Biochemist: A phenylalanine on a helix stands out at this site on the WhiB family transcriptional regulator from Streptomyces chartreusis. The binder is a nanobody, and numbering is sequential along each chain.

The target sequence is: MSGNHVALRGDWRSSAACTRPGVDFGIFFAPPRGRVPRAWDRRAKAVCASCPVARECLTVALDNREATGVWGGRTPKERRSLLKRRKDSGRGL

The starting nanobody is: QVQLVETGGGLVQPGGSLRLSCTASGFTVSSYVMTWYRQAPGKQRELVAVIQTTENPTNYTDSVRGRFTISRDNTKNMVYLQMNSLKPEDTAVYYCNVFLSPSWGQGTQVTVSS

Co-folded model of the target and the binder:
Amino acid sequence: MSGNHVALRGDWRSSAACTRPGVDFGIFFAPPRGRVPRAWDRRAKAVCASCPVARECLTVALDNREATGVWGGRTPKERRSLLKRRKDSGRGL
Amino acid sequence: QVQLVETGGGLVQPGGSLRLSCTASGFTVSSYVMTWYRQAPGKQRELVAVIQTTENPTNYTDSVRGRFTISRDNTKNMVYLQMNSLKPEDTAVYYCNVFLSPSWGQGTQVTVSS
């Protein structure tokens, strides 16, 4: 019995910048009601800019059709545009 | 090898409560941000709740804030979603997942109906 989780220890998901201590996960989501600040996504994009796995994160978000939040440095609007490009080209990102 | 199995769904009256369980194997839930999603008929799957790798931040979609609580039992390698004050609009298949995972289990059906 191995009890070995080596594949998950090397799993890129544990390297995501947004999971680091002190990062407020709430910054990745637009406020749910009221006025949405013009640059609501700025802090989240700054965190994603330093993320060593932002590309992998974006790929997962596109595959999952995530409707909300900043993933891999991209907002829902930006991801909808990327999905349209993906469909038109017949290739993944 | 990596598996997440959701249980605890069922039929419940409005105002009722259910506790969903997510049993993880092949990895340690405390090492990952864990999530619950739901998908109502004819709708896109939506994020419901998030629990970080530390004990601190949880986050919830507005429609469930104050009524649902995500938690984790590291000893049992399980994640829970306590659902109180259930409403018909909470009717959906609920999925547990590792944050950033493209793979989905079968989920557990929650039906809130009088």

How do they meet?

Structural biologist: All structures and changes in binding here are computed predictions, unconfirmed by measurement. That phenylalanine, the target's F25, touches the nanobody's V50 and Q52 in CDR2 and F99 in CDR3. Next along, L100 lies against the target's W12, R13, C57 and W71. CDR1 covers the target's L8, D11, R13 and T19, while framework residues Y37 and W104 hydrogen bond to its E66 and N64, respectively. Each round alters the parent sequence, meaning the best nanobody so far.

Biochemist: What happens with F99->Y + S101->P, both in CDR3?

Structural biologist: It scores below the parent sequence, with no reliable pose. F99 originally rests on the target's C18, F25 and W71, and the backbone of S101 hydrogen bonds to its N64. Proline restricts a backbone and lacks an amide hydrogen, so it may disturb that bond.

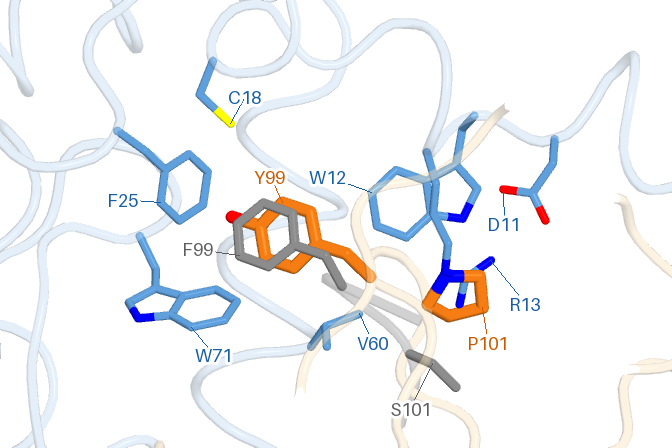
F99->Y + S101->P laid onto the parent pose, with old side chains gray, new ones orange and target residues, including R13, F25 and W71, blue. Here and below, any dashes link polar atoms that lie close in one sampled model; the discussion ignores those that don't recur across predictions.

Biochemist: And Y32->I + L100->I, in CDR1 and CDR3?

Structural biologist: That scores below the parent, and its placement is uncertain. Isoleucine removes the ring covering the target's L8, D11 and R13. At 100 it branches closer to the backbone than leucine does, which could spoil the fit.

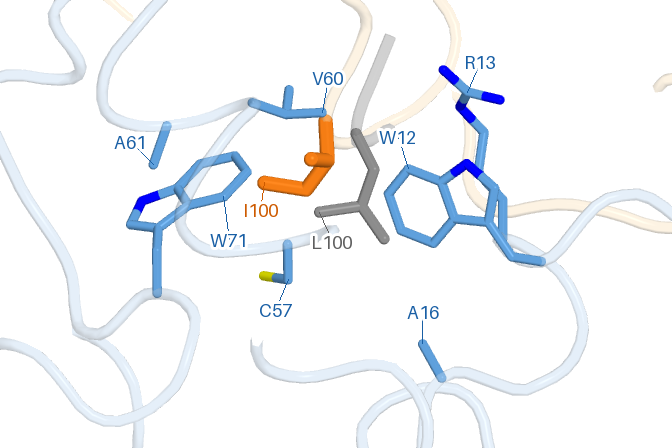
L100->I laid onto the parent pose near target W12, R13 and W71.

Biochemist: How about T53->N in CDR2 with S101->T?

Structural biologist: T53->N + S101->T scores about level, so the parent stays. Position 53, previously without a steady contact, just grazes the target's T19. T101 keeps the backbone bond to the target's N64 and adds a hydrogen bond to R13, but the pose moves and the nanobody's W104 loses its bond to N64. Gain and loss may cancel.

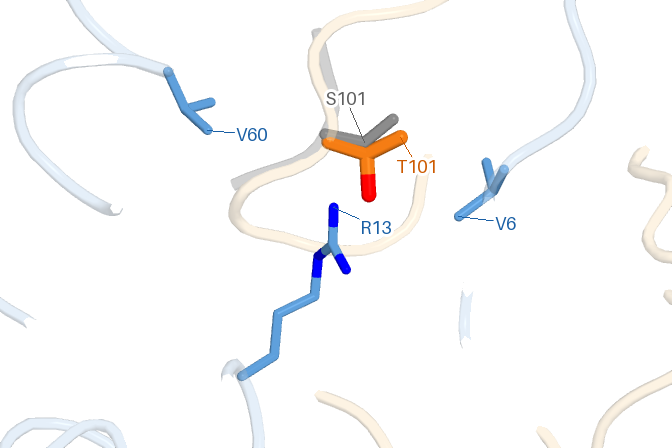
S101->T near target V6, R13 and V60.

Biochemist: What does V33->D + S101->Y do?

Structural biologist: It scores below the parent, without a dependable pose. V33 in CDR1 sits against the target's T19, where burying a charge could be costly. Tyrosine also demands much more room than serine, so either substitution could be responsible.

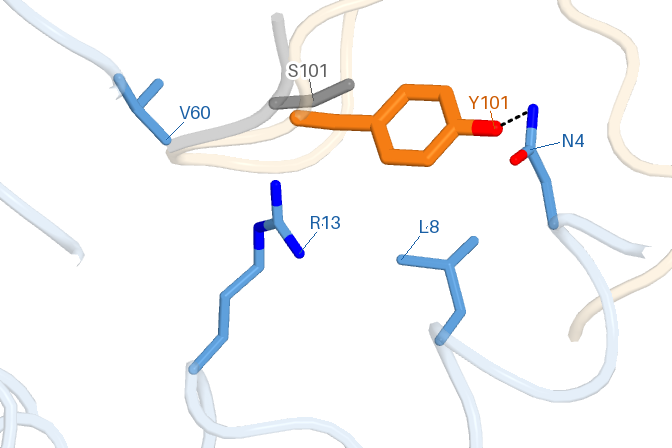
S101->Y near target L8, R13 and V60.

Biochemist: And V50->I + L100->W?

Structural biologist: Again the variant scores below the parent, and no clear binding mode emerges. Both enlarge side chains already touching the target, V50 at F25 and L100 between W12 and W71. Crowding is plausible, particularly from the indole ring.

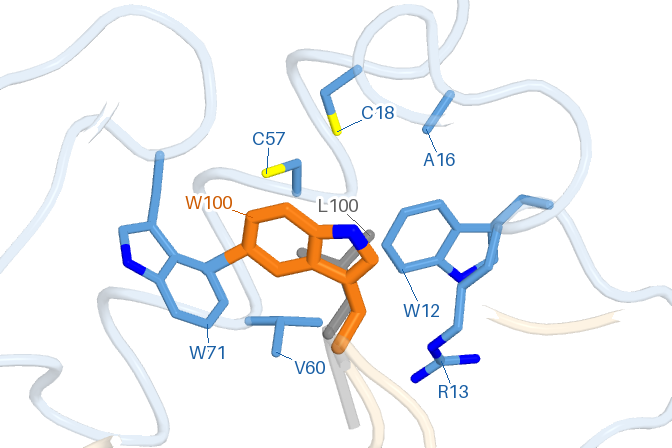
L100->W near target W12, C57 and W71.

Biochemist: What about Q52->W + S101->W?

Structural biologist: The pair scores below the parent. Q52 lies on the target's F25, and S101 meets its N64 through the backbone. Two tryptophans may be too bulky there, though no pose is trustworthy enough to show it.

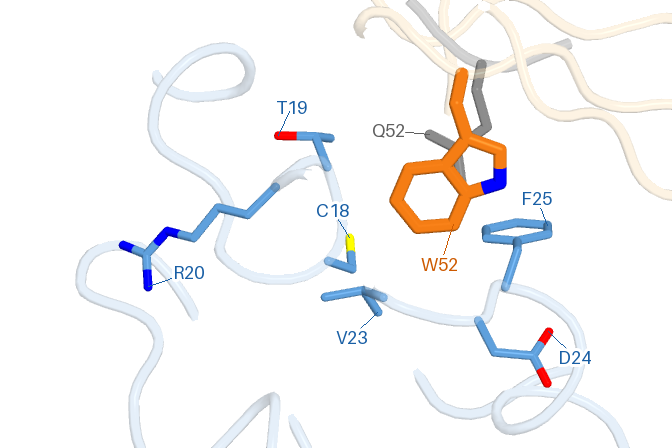
Q52->W near target T19, V23 and F25.

Biochemist: How does Q52->K + E55->G fare in CDR2?

Structural biologist: It scores about even with the parent and is not kept. Position 52 gives up the target's F25 to lie on T19 and hydrogen bond to the backbone of C18, R20 and V23. Lysine's amino group suits backbone carbonyls, yet there is no net gain. Position 55 has no steady contact either way.

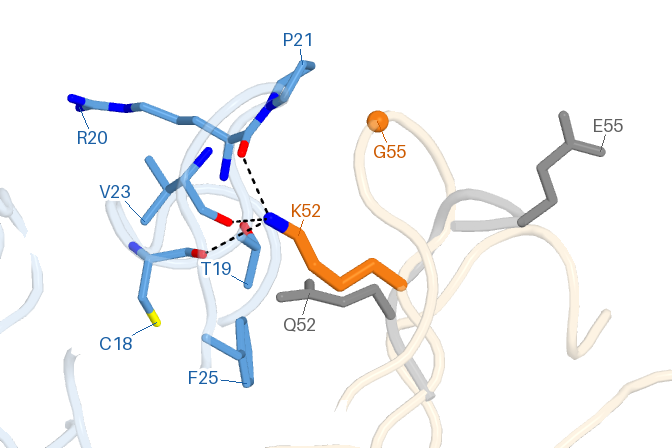
Q52->K + E55->G near target C18, R20 and V23.

Biochemist: And V33->I + S101->T?

Structural biologist: The score is essentially unchanged, and so is the parent. The longer I33 keeps the target's T19 and also reaches F25, while T101 preserves the backbone bond to N64. These small enlargements appear tolerated.

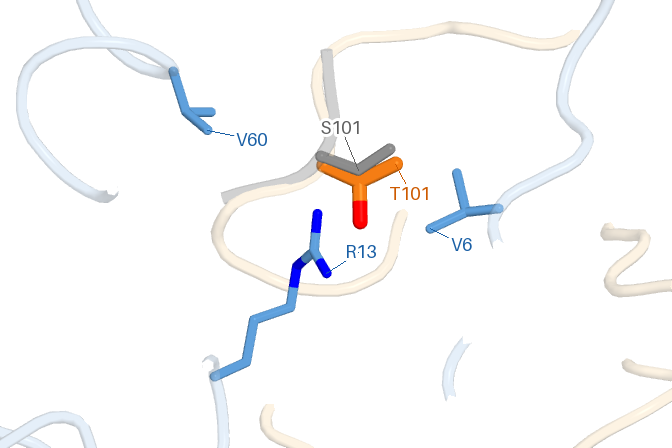
S101->T beside target V6, R13 and V60.

Biochemist: What comes of Q52->Y + L100->W?

Structural biologist: It scores below the parent, with its position unresolved. Rings replace the glutamine on the target's F25 and the leucine by its W12 and W71. Tryptophan at 100 has now accompanied two drops, which casts suspicion on it without isolating it.

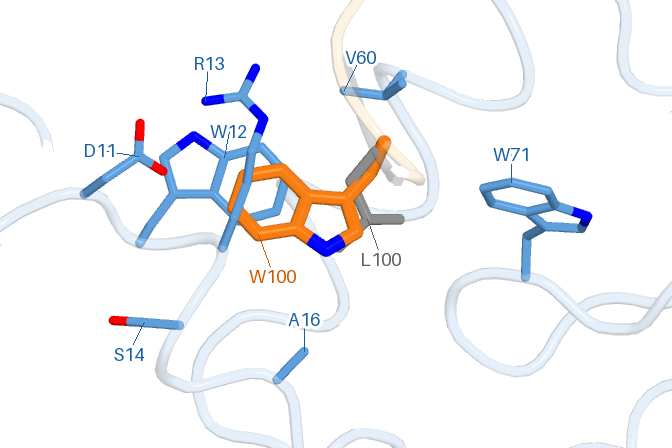
L100->W laid onto the parent pose near target W12, R13 and W71.

Biochemist: And Y32->L + L100->T?

Structural biologist: This scores below the parent too, with no convincing pose. Leucine offers the target's L8, D11 and R13 less surface than tyrosine. Threonine is short and branched near the backbone, so it may not reach as far as L100 toward the target's C57 and W71.

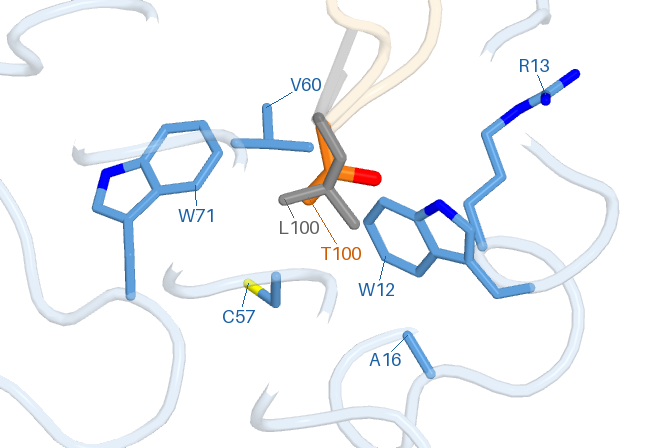
L100->T near target W12, C57 and W71.

Biochemist: What about F99->Y + L100->Q?

Structural biologist: It scores on a par with the parent, which stays. Y99 keeps the target's C18, F25 and W71. Q100 keeps all of leucine's partners and the backbone bond to the target's R13, and the nanobody's V2 picks up the target's V6. Glutamine is polar but similar to leucine in reach, so shape may matter more here than hydrophobicity. Tolerance of Y99 also points toward proline as the problem in the first round.

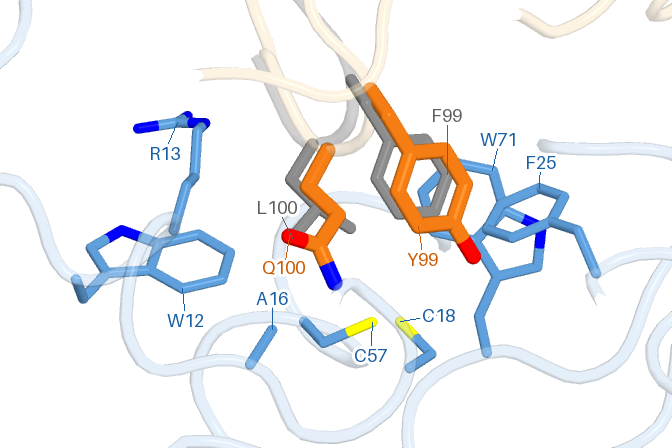
F99->Y + L100->Q near target W12, F25 and W71.

Biochemist: And F99->Y + L100->F?

Structural biologist: That scores below the parent and cannot be placed with confidence. It differs from the previous variant only at 100, which implicates the phenylalanine. A rigid ring probably fits poorly between the target's W12 and W71.

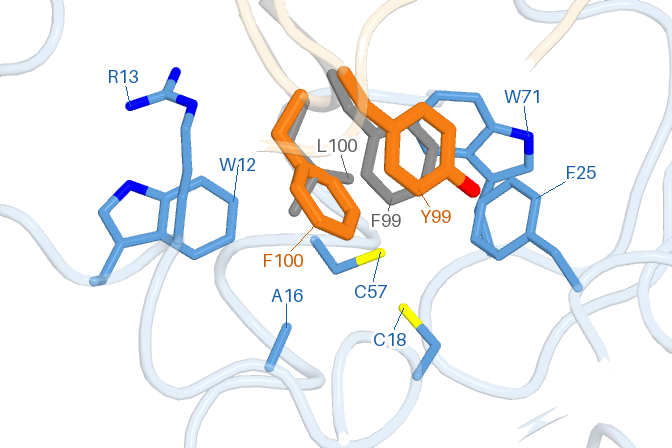
F99->Y + L100->F near target W12, F25 and W71.

Biochemist: How about L100->V + S101->V?

Structural biologist: The result scores below the parent, again lacking a reliable pose. The original residues make backbone bonds to the target's R13 and N64. Two adjacent valines could alter that stretch of loop, and V100 has less reach than leucine.

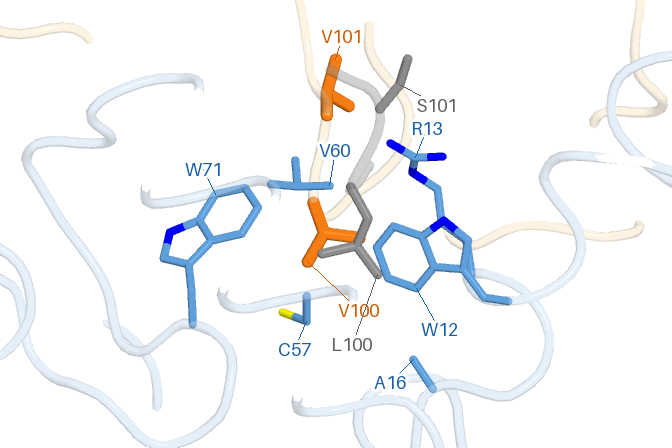
L100->V + S101->V near target W12, R13 and V60.

Biochemist: What does F27->Y + Q52->G give, in CDR1 and CDR2?

Structural biologist: It scores much the same and is not carried forward. Position 27 leaves the target's L8 and only brushes D11, while G52 hardly meets F25. As the nanobody shifts, its Y32 trades the target's L8 for S14, its E55 reaches P21, and its N56 bonds to the backbone of R20. Its S101 and W104 both lose their bonds to the target's N64, perhaps offsetting those gains.

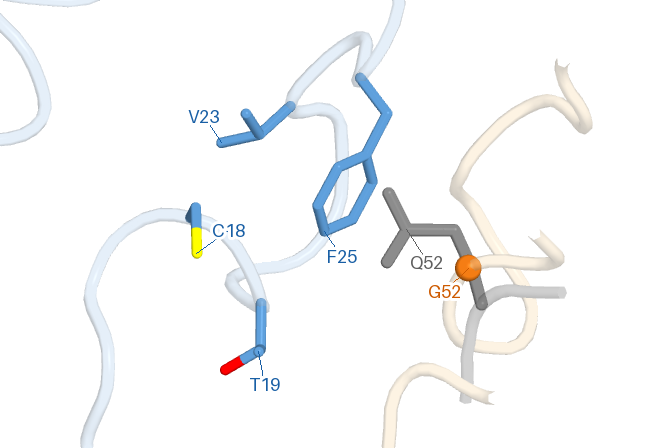
Q52->G near target T19, V23 and F25.

Biochemist: And Q52->K + P102->S, in CDR2 and CDR3?

Structural biologist: This scores far above the parent and replaces it. In a shifted pose, K52 keeps the target's F25, adds T19 and hydrogen bonds to the backbone of R20 and V23. Position 102 makes only glancing contacts, before with the target's R13, V60 and N64, now with V60, D63 and N64. Lysine brought no gain alongside E55->G, so removing proline may let CDR3 settle, or G55 may have masked a benefit. Neither substitution can take sole credit.

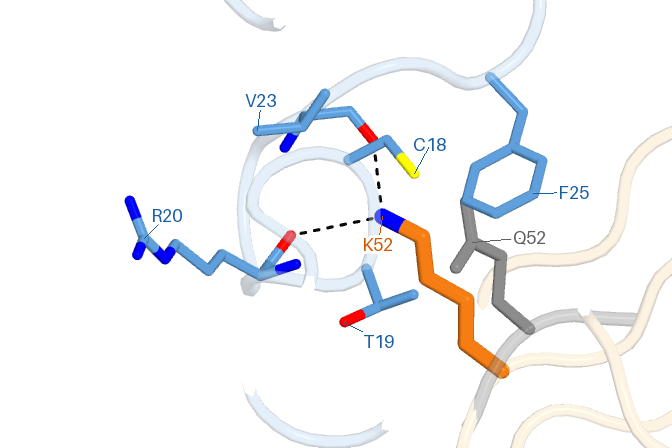
Q52->K near target R20, V23 and F25.

Biochemist: From that parent, what about Y32->W + P57->E?

Structural biologist: It scores above, and both substitutions are kept. In this parent Y32 touches the target's L8 and D11, and the broader tryptophan extends to R13 and S14. In CDR2, P57 had no steady contact, whereas E57 lies against the target's P21 and hydrogen bonds to the backbone of G22. Either could contribute.

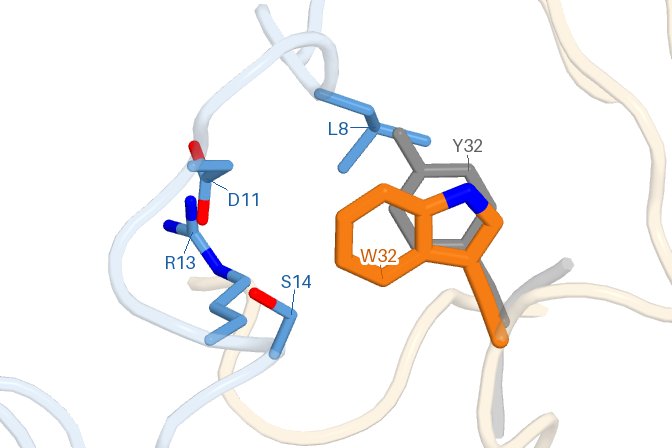
Y32->W near target L8, D11, R13 and S14.

Biochemist: And N59->W + S102->N?

Structural biologist: That scores above the parent and takes its place. N59 in CDR2 touched the target's F25, while W59 spans both F25 and F29, a natural setting for an aromatic ring. Position 102 goes from skimming the target's V60 and N64 to hydrogen bonding with D63, whose carboxylate suits an amide donor. Their shares cannot be separated.

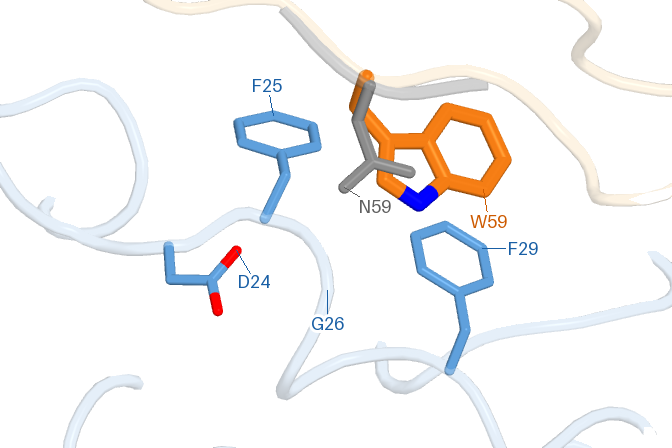
N59->W near target F25, G26 and F29.

Biochemist: What happens with W59->Y + L100->F?

Structural biologist: It scores far below the parent, which stands. Y59 keeps the target's F25 and F29 and adds G26. F100 keeps leucine's contacts and adds the target's A16 and T19, but the neighbouring F99 loses the target's C18. The contacts alone do not explain so large a drop, although crowding at 100 would fit the earlier phenylalanine result.

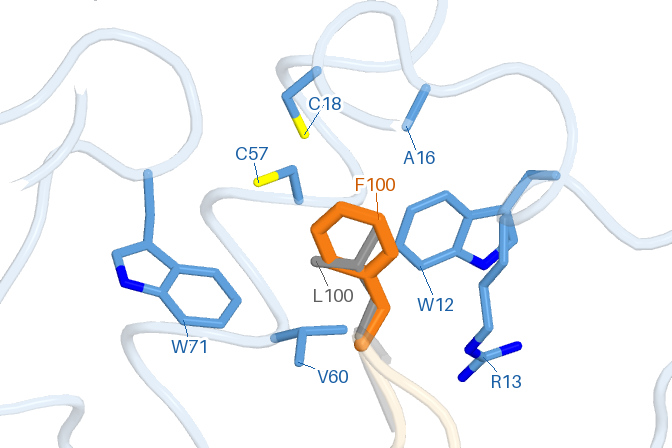
L100->F near target W12, A16 and W71.

Biochemist: And W32->N + K52->R?

Structural biologist: It scores below the parent and is dropped. N32 has no steady contact where tryptophan covered the target's L8, D11, R13 and S14. R52 keeps lysine's backbone bonds to the target's C18, R20 and V23 and adds one to T19, but leaves F25. The nanobody's E57 also loses the target's P21 and G22. The lost packing probably outweighs the extra bond.

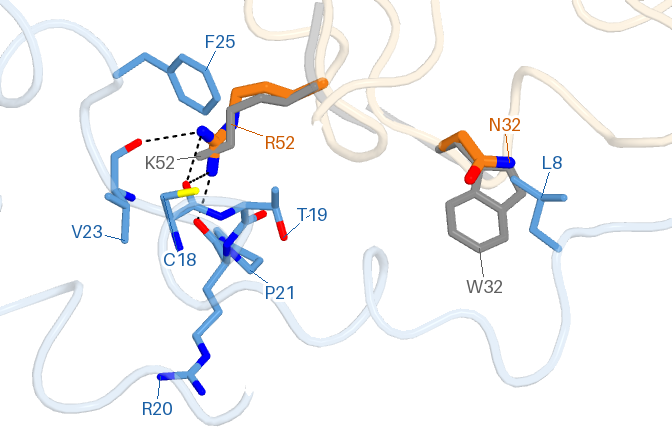
W32->N + K52->R near target L8, C18, R20 and F25.

Biochemist: Which design is best overall?

Structural biologist: The one carrying Y32->W + Q52->K + P57->E + N59->W + P102->N. It scores far above the start, and its predicted interface is confident.

Its sequence is: QVQLVETGGGLVQPGGSLRLSCTASGFTVSSWVMTWYRQAPGKQRELVAVIKTTENETWYTDSVRGRFTISRDNTKNMVYLQMNSLKPEDTAVYYCNVFLSNSWGQGTQVTVSS

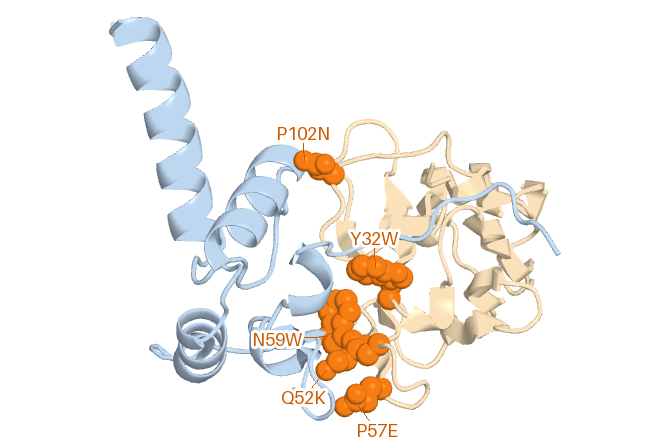
The whole final complex, with the target pale blue, the nanobody pale orange and side chains that differ from the start as orange spheres.

Biochemist: So what does this target want from a binder?

Structural biologist: The predictions favor surrounding the target's F25 with the nanobody's V50, K52, W59 and an aromatic residue at 99. They favor a broad ring at 32 over the target's L8, D11, R13 and S14, and leucine at 100, with glutamine tolerated, against its W12 and W71. Position 101 seems best kept as serine or threonine.

Polar contacts complete the modelled interface. The nanobody's K52 and E57 bond to the target's backbone between C18 and V23, N102 to its D63, S101 and W104 to its N64, and Y37 to its E66.

The predictions argue against rings or side chains branched near the backbone at 100, proline or large rings at 101, rings at 52 and losing the ring at 32. Those preferences are inferred from paired substitutions, and extra contacts alone do not guarantee stronger predicted binding.